The target was a bacterial DUF302 domain-containing protein, and the sequence used may be a single domain of it. The site, approached here by a nanobody, spanned beta strands, the neighboring helices and loops, and the end of the chain.

Target sequence: MSYYFAKTLNVPFDQAVEITIAALKQRGFGVLTRIDVKSTLKEKLDVEFRPYVILGACNPRMAHQALQAEDKIGTMLPCNVIVQELDGKSEVAAVDPVASMQAIDNDTLTAIAMKVRDELKATIQSL

Starting nanobody: EVQLVESGGGLVQAGGSLRLSCAASGFTVSSLPMDWYRQAPGKQRVVVASIVIAGLTAYSNSVKGRFTISRDNAKNTVYLQMNSLKPEDTAVYYCAADYSEIYERRPNYYWGQGTQVTVSS

A model of the two together, with the target as the first chain:
């Protein structure tokens, strides 16, 4: 498949964000960063954009293991999960870290990335 | 065969309460997202409440704080508790199960037959 797992929800955008954060927390992911793309594009470019947020999700135990295995892996962390409004519905998508880290030749990191992928996929599947 | 059967509709005065039930067969209600939709006369069917597989809930702005979706896995049933009802809540209410695959952008639903709720002033 592609570089992400995605699902469309029949809930308003703000509640989809709340549900996504709660579902991530249930699987051990805290949200460390948040970028509001709509407000940022309005501020920086004076353009209207659809509701769109980028959440930086982190499982601390898995992140620590990844940092021990690959010292530059922070360039790929935290794992992004987005929520956006498309066609009147809310879409949630999480990165597939196995796909995003393909350029890295590190078997220990690959094993960690597969565990993170499975948890992010399960998070999306639980919505 | 998947079936959803709604019940509990009826006539109620404004400010009153009703509890709708959606009995499911052919799947376990905790294995799919479940929604309540409503369709007022001459209008499109719209979602009012949702419960995702993980058990988290969400509501349209028009019903948030007044309606509660829940499920009882032992009875394989989804409920909509409707409090502080208004004449604007008058509609046919439908239970829906979302069997859309991951990556699908179009919803795939199983639908019930609907139950009429009429709120008099």

All structures and binding outcomes here were computed, not measured in a laboratory. Residues are numbered sequentially along each chain, without an antibody numbering scheme.

In the starting model, the binder's CDR2 loop lay against target Q15, I19, A22 and A23 and paired with the backbone of target S126. CDR3 met the target strand at Y4 to A6, while binder D35, Y37, V47 and Y109 surrounded target N10. Each step applied mutations, chosen by a script, to the best design so far.

## Step 1: R105->I

Binder R105, in CDR3, only grazed target T8, L86 and E91. With isoleucine there, the design ranked worse and was dropped. I105 found no lasting contact, and removing a positive charge near the acidic E91 probably cost some attraction.

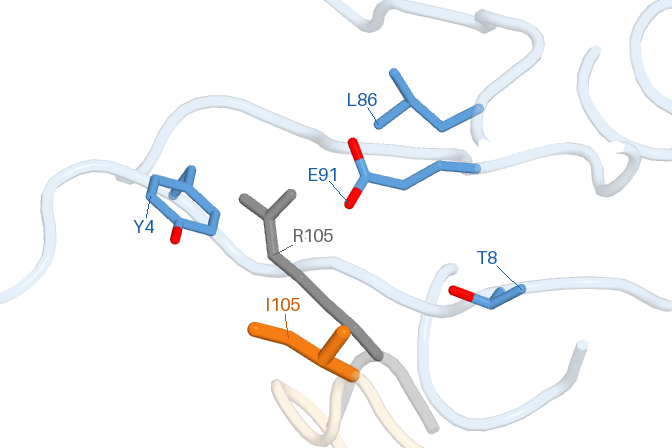
R105->I near target Y4, T8, L86 and E91, with the old side chain gray, the new one orange and target residues blue. Each close-up shows one of several predicted models, with close polar atoms joined by dashes; the text goes by what most predictions agree on, which may be fewer bonds.

## Step 2: P107->L

P107, also in CDR3, rested against target K89. The leucine variant ranked far better and became the best design so far. L107 kept that contact and reached target T8 and N10, although binder Y109 lost its hydrogen bond to N10. The longer side chain likely covered surface that proline could not reach, since even polar residues offer carbon atoms to pack against.

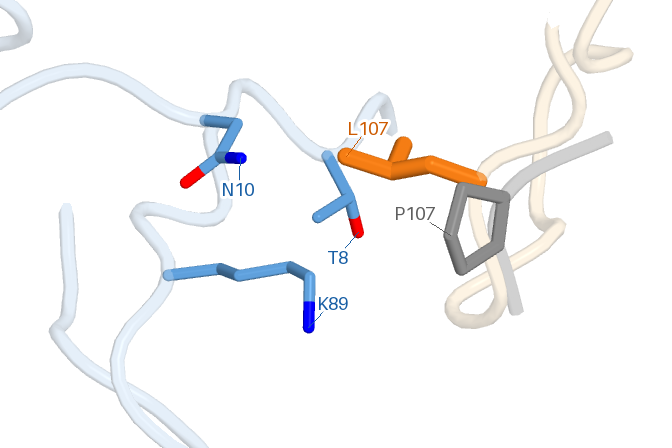
P107->L beside target T8, N10 and K89.

## Step 3: L56->P/L107->P

L56, in CDR2, lay across target I19, A22 and A23, while L107 touched target T8, N10 and K89. The double proline ranked far worse and was discarded. P56 held only A22 and P107 only K89. New contacts elsewhere, including binder V52 against target I19, apparently could not offset undoing step 2 and uncovering part of the helix.

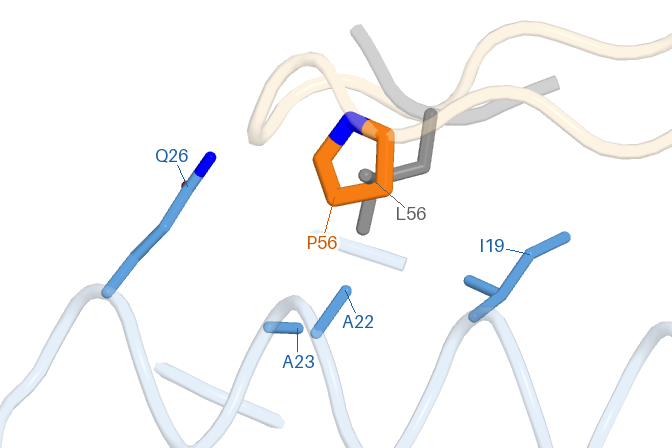
L56->P beside target I19, A22, A23 and Q26.

## Step 4: A54->S/R105->Y/L107->I

A54, in CDR2, sat against target S126 and shared a backbone hydrogen bond with it. R105 now formed a salt bridge with target E91, and L107 covered target T8, N10 and K89. This combination ranked far worse and was not kept. The nanobody could no longer be placed reliably, so the contacts cannot show which mutation was responsible.

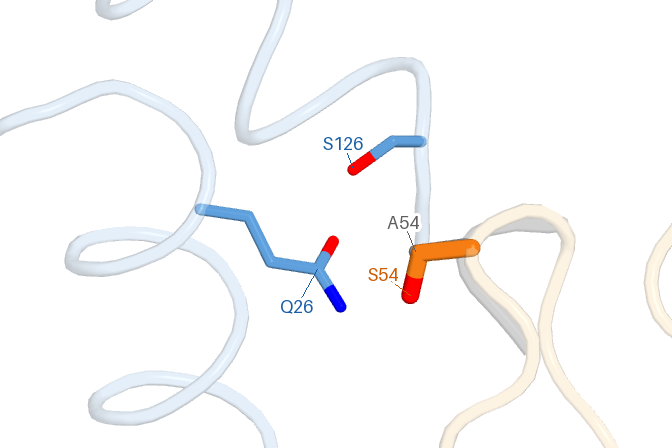
A54->S, overlaid on the earlier design's pose, near target Q26 and S126.

## Step 5: A54->N

This time A54, the backbone partner of target S126, changed alone. The result ranked worse, so alanine stayed. N54 preserved the backbone bond and added hydrogen bonds to target Q26 and S126, so the contacts do not explain the decline. One possibility is that the new bonds did not repay the cost of pulling an amide out of water.

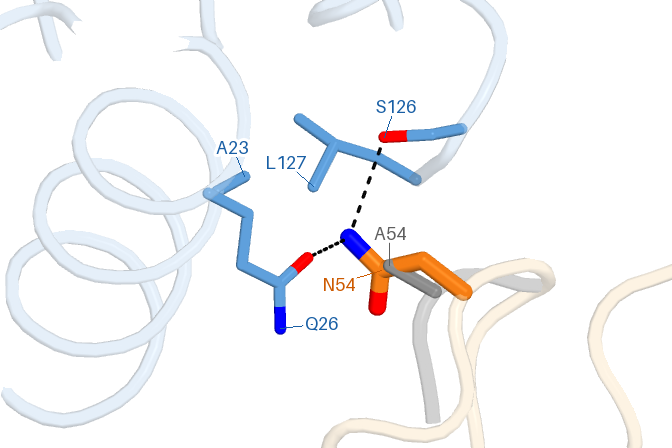
A54->N among target A23, Q26, S126 and L127.

## Step 6: A54->D/L56->A/I102->V

A54 paired with target S126, L56 covered target I19, A22 and A23, and I102 in CDR3 leaned on target I124. Changing all three ranked far worse, and none was retained.

D54 formed a salt bridge with target R27 but lost the S126 pairing. A56 reached only target A22, V102 shifted to target Q125, and binder Y59 lost its backbone bond to target Q15. The interface seems to have slipped, trading several established contacts for less useful ones.

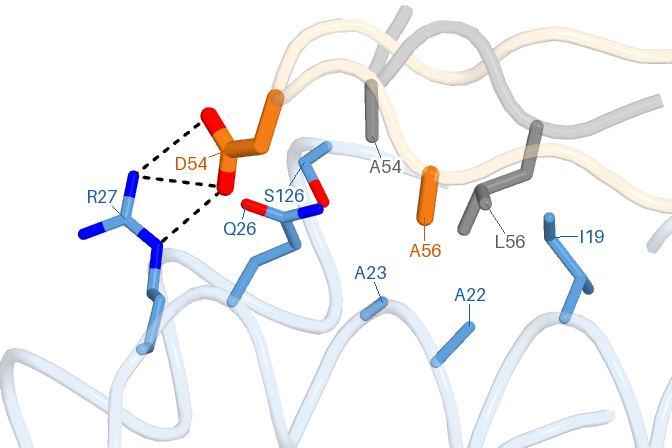
L56->A and A54->D with target I19, A22, A23, Q26, R27 and S126.

## Step 7: L32->K/L56->P/Y103->G

L32, in CDR1, had no stable contact, and L56 lay on the target helix. Y103, in CDR3, packed against target Y4 and F5 and hydrogen-bonded to the backbones of target Y4 and A6. The variant ranked worse and was set aside.

K32 remained unengaged, P56 again touched only target A22, and G103 kept just the backbone bond to A6. Lost side-chain packing at 56 and 103 is a plausible cause, though their shares cannot be separated.

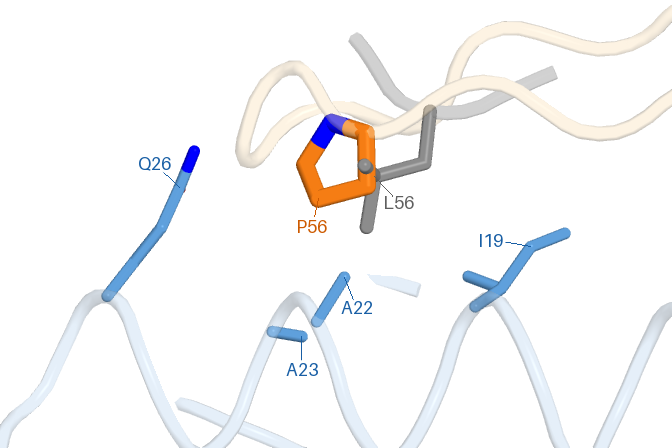
L56->P facing target I19, A22, A23 and Q26.

## Step 8: S100->L/Y103->F/Y109->W

Within CDR3, S100 brushed target K7, Y109 brushed target N10, and Y103 engaged target Y4 to A6. Together these mutations ranked far worse and were dropped. No dependable binding pose emerged. Phenylalanine lacks tyrosine's hydrogen-bonding hydroxyl and the other two changes add bulk, so any of them could have contributed.

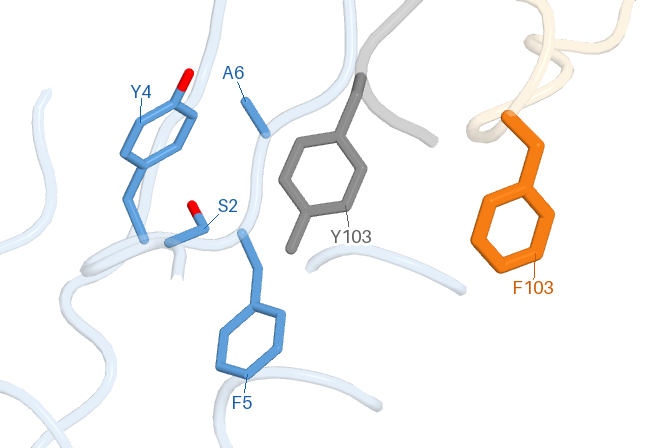
Y103->F, overlaid on the earlier design's pose, near target S2, Y4, F5 and A6.

## Step 9: I102->T/L107->Q

Two hydrophobic binder residues became polar: I102, which touched target I124, and L107, which touched target T8, N10 and K89. The design ranked worse and was not carried forward.

T102 only skimmed target A6 and Q125. Q107 hydrogen-bonded to K89 and the T8 backbone but stopped packing against N10. Added hydrogen bonds may have been poor compensation for lost nonpolar contact.

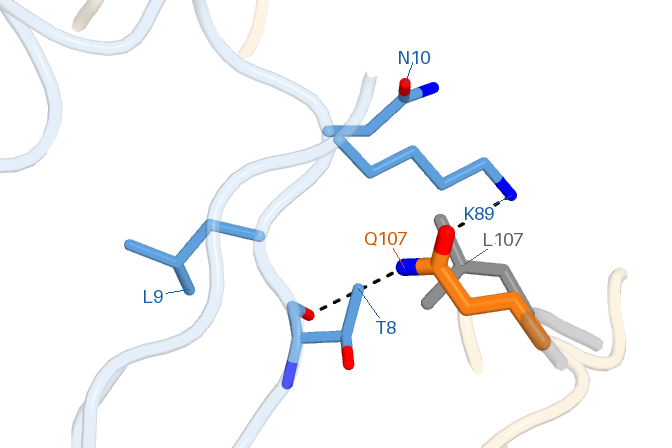
L107->Q beside target T8, L9, N10 and K89.

## Step 10: L32->Y/L56->M/Y59->D

L32 had no regular partner, L56 covered target I19, A22 and A23, and Y59 in CDR2 bonded to target Q15 through its backbone. This trio ranked better and joined L107 in the best design so far.

M56 kept all three helix contacts, D59 added a side-chain hydrogen bond to Q15, and binder V52 gained contact with I19. Y32 made no steady contact. An extra polar bond with the packing intact could explain the gain, but no mutation was tested alone.

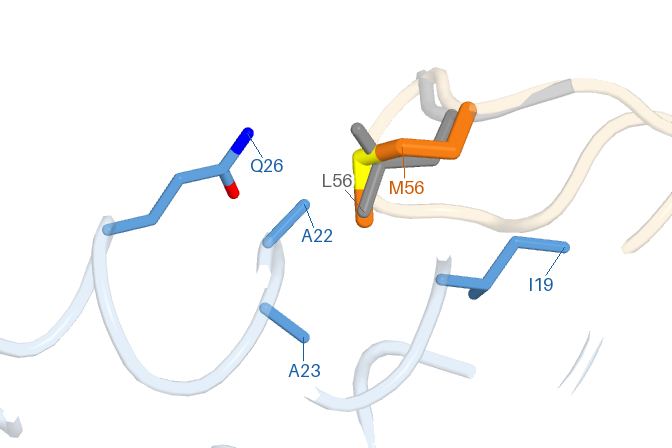
L56->M against target I19, A22, A23 and Q26.

## Step 11: I102->V/R105->S

In the updated design, I102 touched target F5 and I124, and R105 formed its salt bridge with target E91. Shortening both ranked worse, leaving the best design so far unchanged. V102 kept its partners and added target Q125, whereas S105 merely grazed target T8. The lost salt bridge is the likelier cause, in line with step 1.

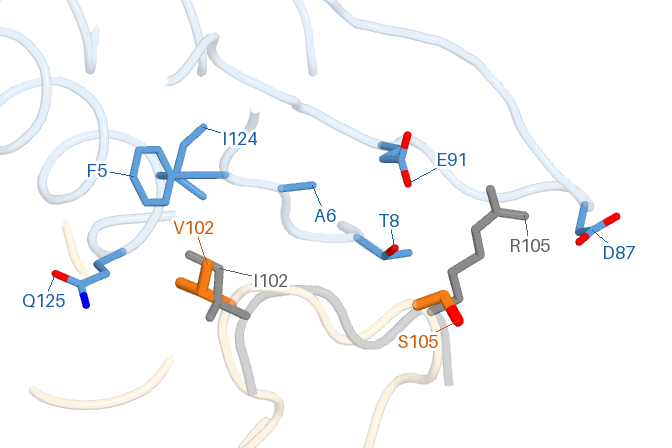
I102->V and R105->S with target F5, T8, E91, I124 and Q125.

## Step 12: V52->F

V52, in CDR2, nestled against target I19 and L127. Phenylalanine ranked far worse, and valine stayed. The ring kept both partners and added target L9 and V11, while binder A54 stopped packing against target S126 and gained a backbone bond to target Q26. The extra bulk may have pushed CDR2 out of its seat despite touching more residues.

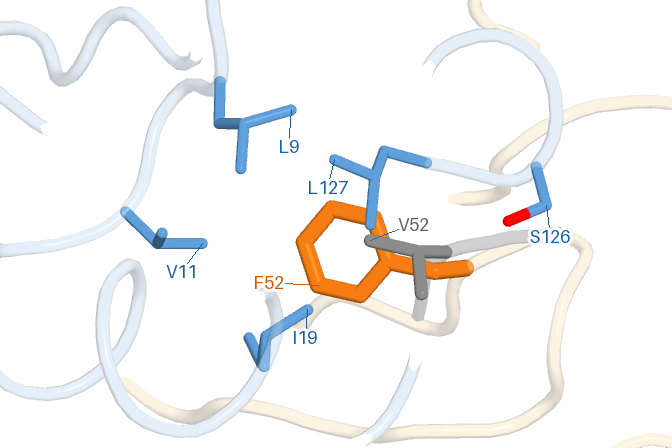
V52->F among target L9, V11, I19, S126 and L127.

## Step 13: A54->S/I102->F

A54 was paired with target S126, and I102 lay against target F5 and I124. The double mutant ranked far worse and was rejected. Its position on the target was too uncertain to read contacts from. A rigid ring may not fit at 102, but A54->S also appeared in step 4, so both remain suspects.

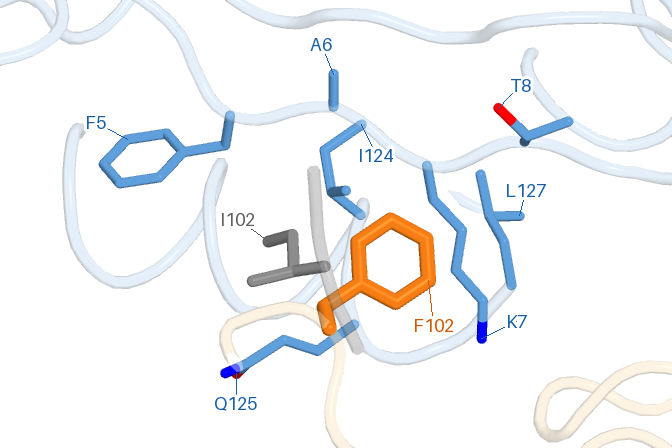
I102->F, overlaid on the earlier design's pose, near target F5 to T8, I124, Q125 and L127.

## Step 14: A54->I

A54, still against target S126, was next given a branched hydrophobic side chain. It ranked worse and was not adopted. I54 kept the backbone bond and reached target A23 and Q26, but binder M56 lost its contact with A23. Together with step 5, this suggests that larger side chains fit poorly here, whether polar or not.

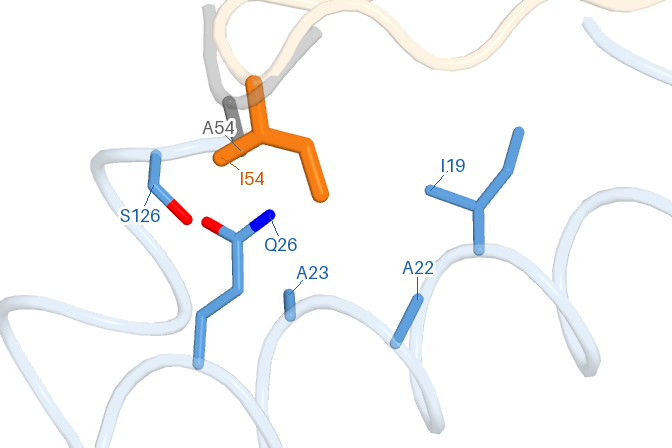
A54->I beside target I19, A22, A23, Q26 and S126.

## Step 15: I102->M/Y109->L

I102 contacted target F5 and I124, while Y109 only brushed target N10. The pair ranked better, giving a new best design so far.

M102 left F5 and lay along target K121, I124 and Q125. L109 had no persistent contact, and binder S50 gained a hydrogen bond to the N10 backbone. Long, unbranched methionine may follow this helix better than isoleucine, although the change at 109 could also have helped.

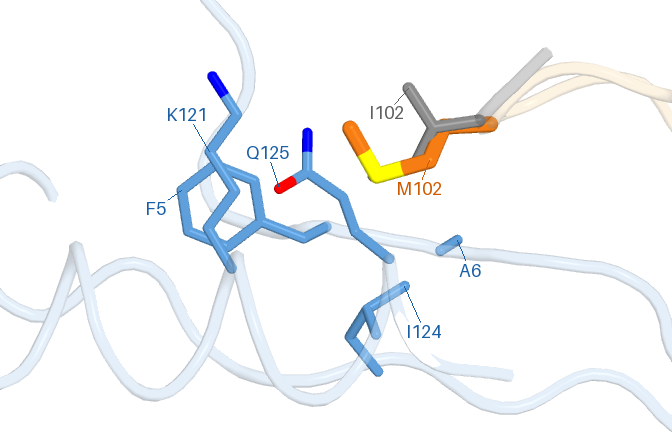
I102->M with target F5, A6, K121, I124 and Q125.

## Step 16: I53->S/A58->N/Y103->H

In CDR2, I53 packed against target S126 and paired with its backbone, and A58 touched target V11 and Q15. Y103 held target Y4 to A6. The variant ranked far worse and was discarded. It yielded no trustworthy pose, perhaps because three packing positions became more polar at once.

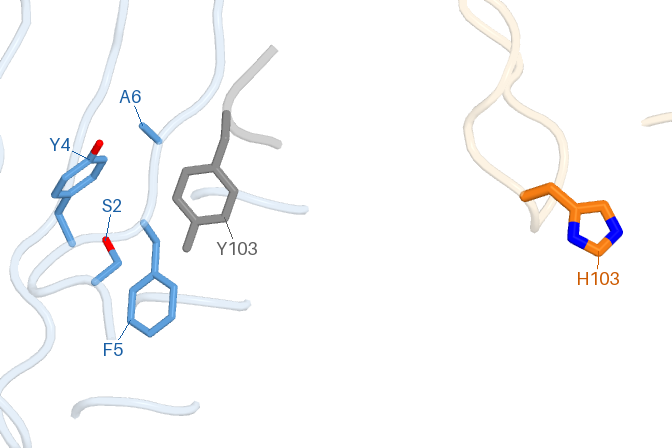
Y103->H, overlaid on the earlier design's pose, near target S2, Y4, F5 and A6.

## Step 17: A54->Q/M56->I/T57->W

A54 met target S126, M56 spanned target I19, A22 and A23, and T57 lightly touched target Q15 and I19. This reworking of CDR2 ranked far worse and was not kept. No reliable placement was found. Crowding against the helix is possible, but there were no dependable contacts to confirm it.

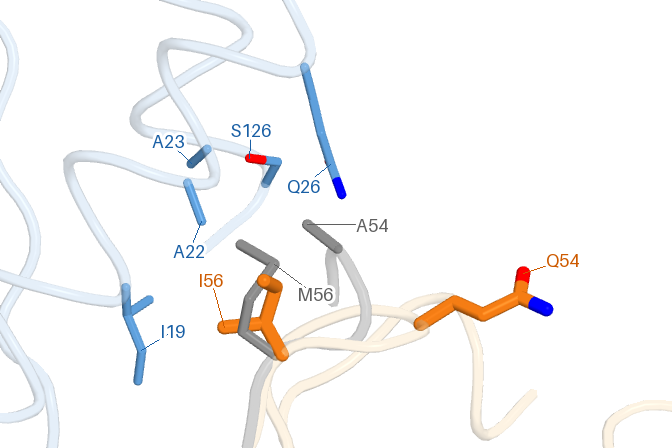
M56->I and A54->Q, overlaid on the earlier design's pose, near target I19, A22, A23, Q26 and S126.

## The final design

The best design overall came from step 15 and carried L32->Y/L56->M/Y59->D/I102->M/P107->L/Y109->L. It ranked far better than the start, and its interface was predicted with confidence.

Final nanobody: EVQLVESGGGLVQAGGSLRLSCAASGFTVSSYPMDWYRQAPGKQRVVVASIVIAGMTADSNSVKGRFTISRDNAKNTVYLQMNSLKPEDTAVYYCAADYSEMYERRLNLYWGQGTQVTVSS

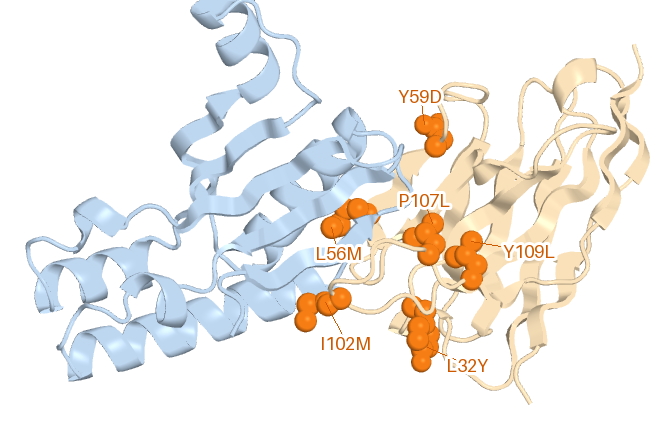
The final complex, with the target pale blue, the binder pale orange and side chains that differ from the start as orange spheres.

## What this target wants

In CDR2, the predictions favor compact residues around the backbone pairing of binder I53 and A54 with target S126. Valine at 52 and alanine at 54 each outranked the larger replacements tried alone. Position 56 appears to need a sizeable hydrophobic side chain, leucine or methionine, across target I19, A22 and A23, with binder A58 and D59 meeting target Q15.

In CDR3, they favor leucine at 107 against target N10 and K89, the only improvement traced to a single mutation. They also favor arginine at 105 near target E91, although that salt bridge was not a steady contact in the final model. Methionine at 102 along target K121 to Q125 and tyrosine at 103 on target Y4 to A6 have support only from combined mutations. Binder Y37, V47 and S50 held target N10 but were never varied.

The predictions argue against added bulk at 52 or 54, proline at 56 or 107, removing the charge at 105, and exchanging hydrophobic packing for polar groups. Extra contacts alone were a poor guide, since several designs gained them and still ranked worse.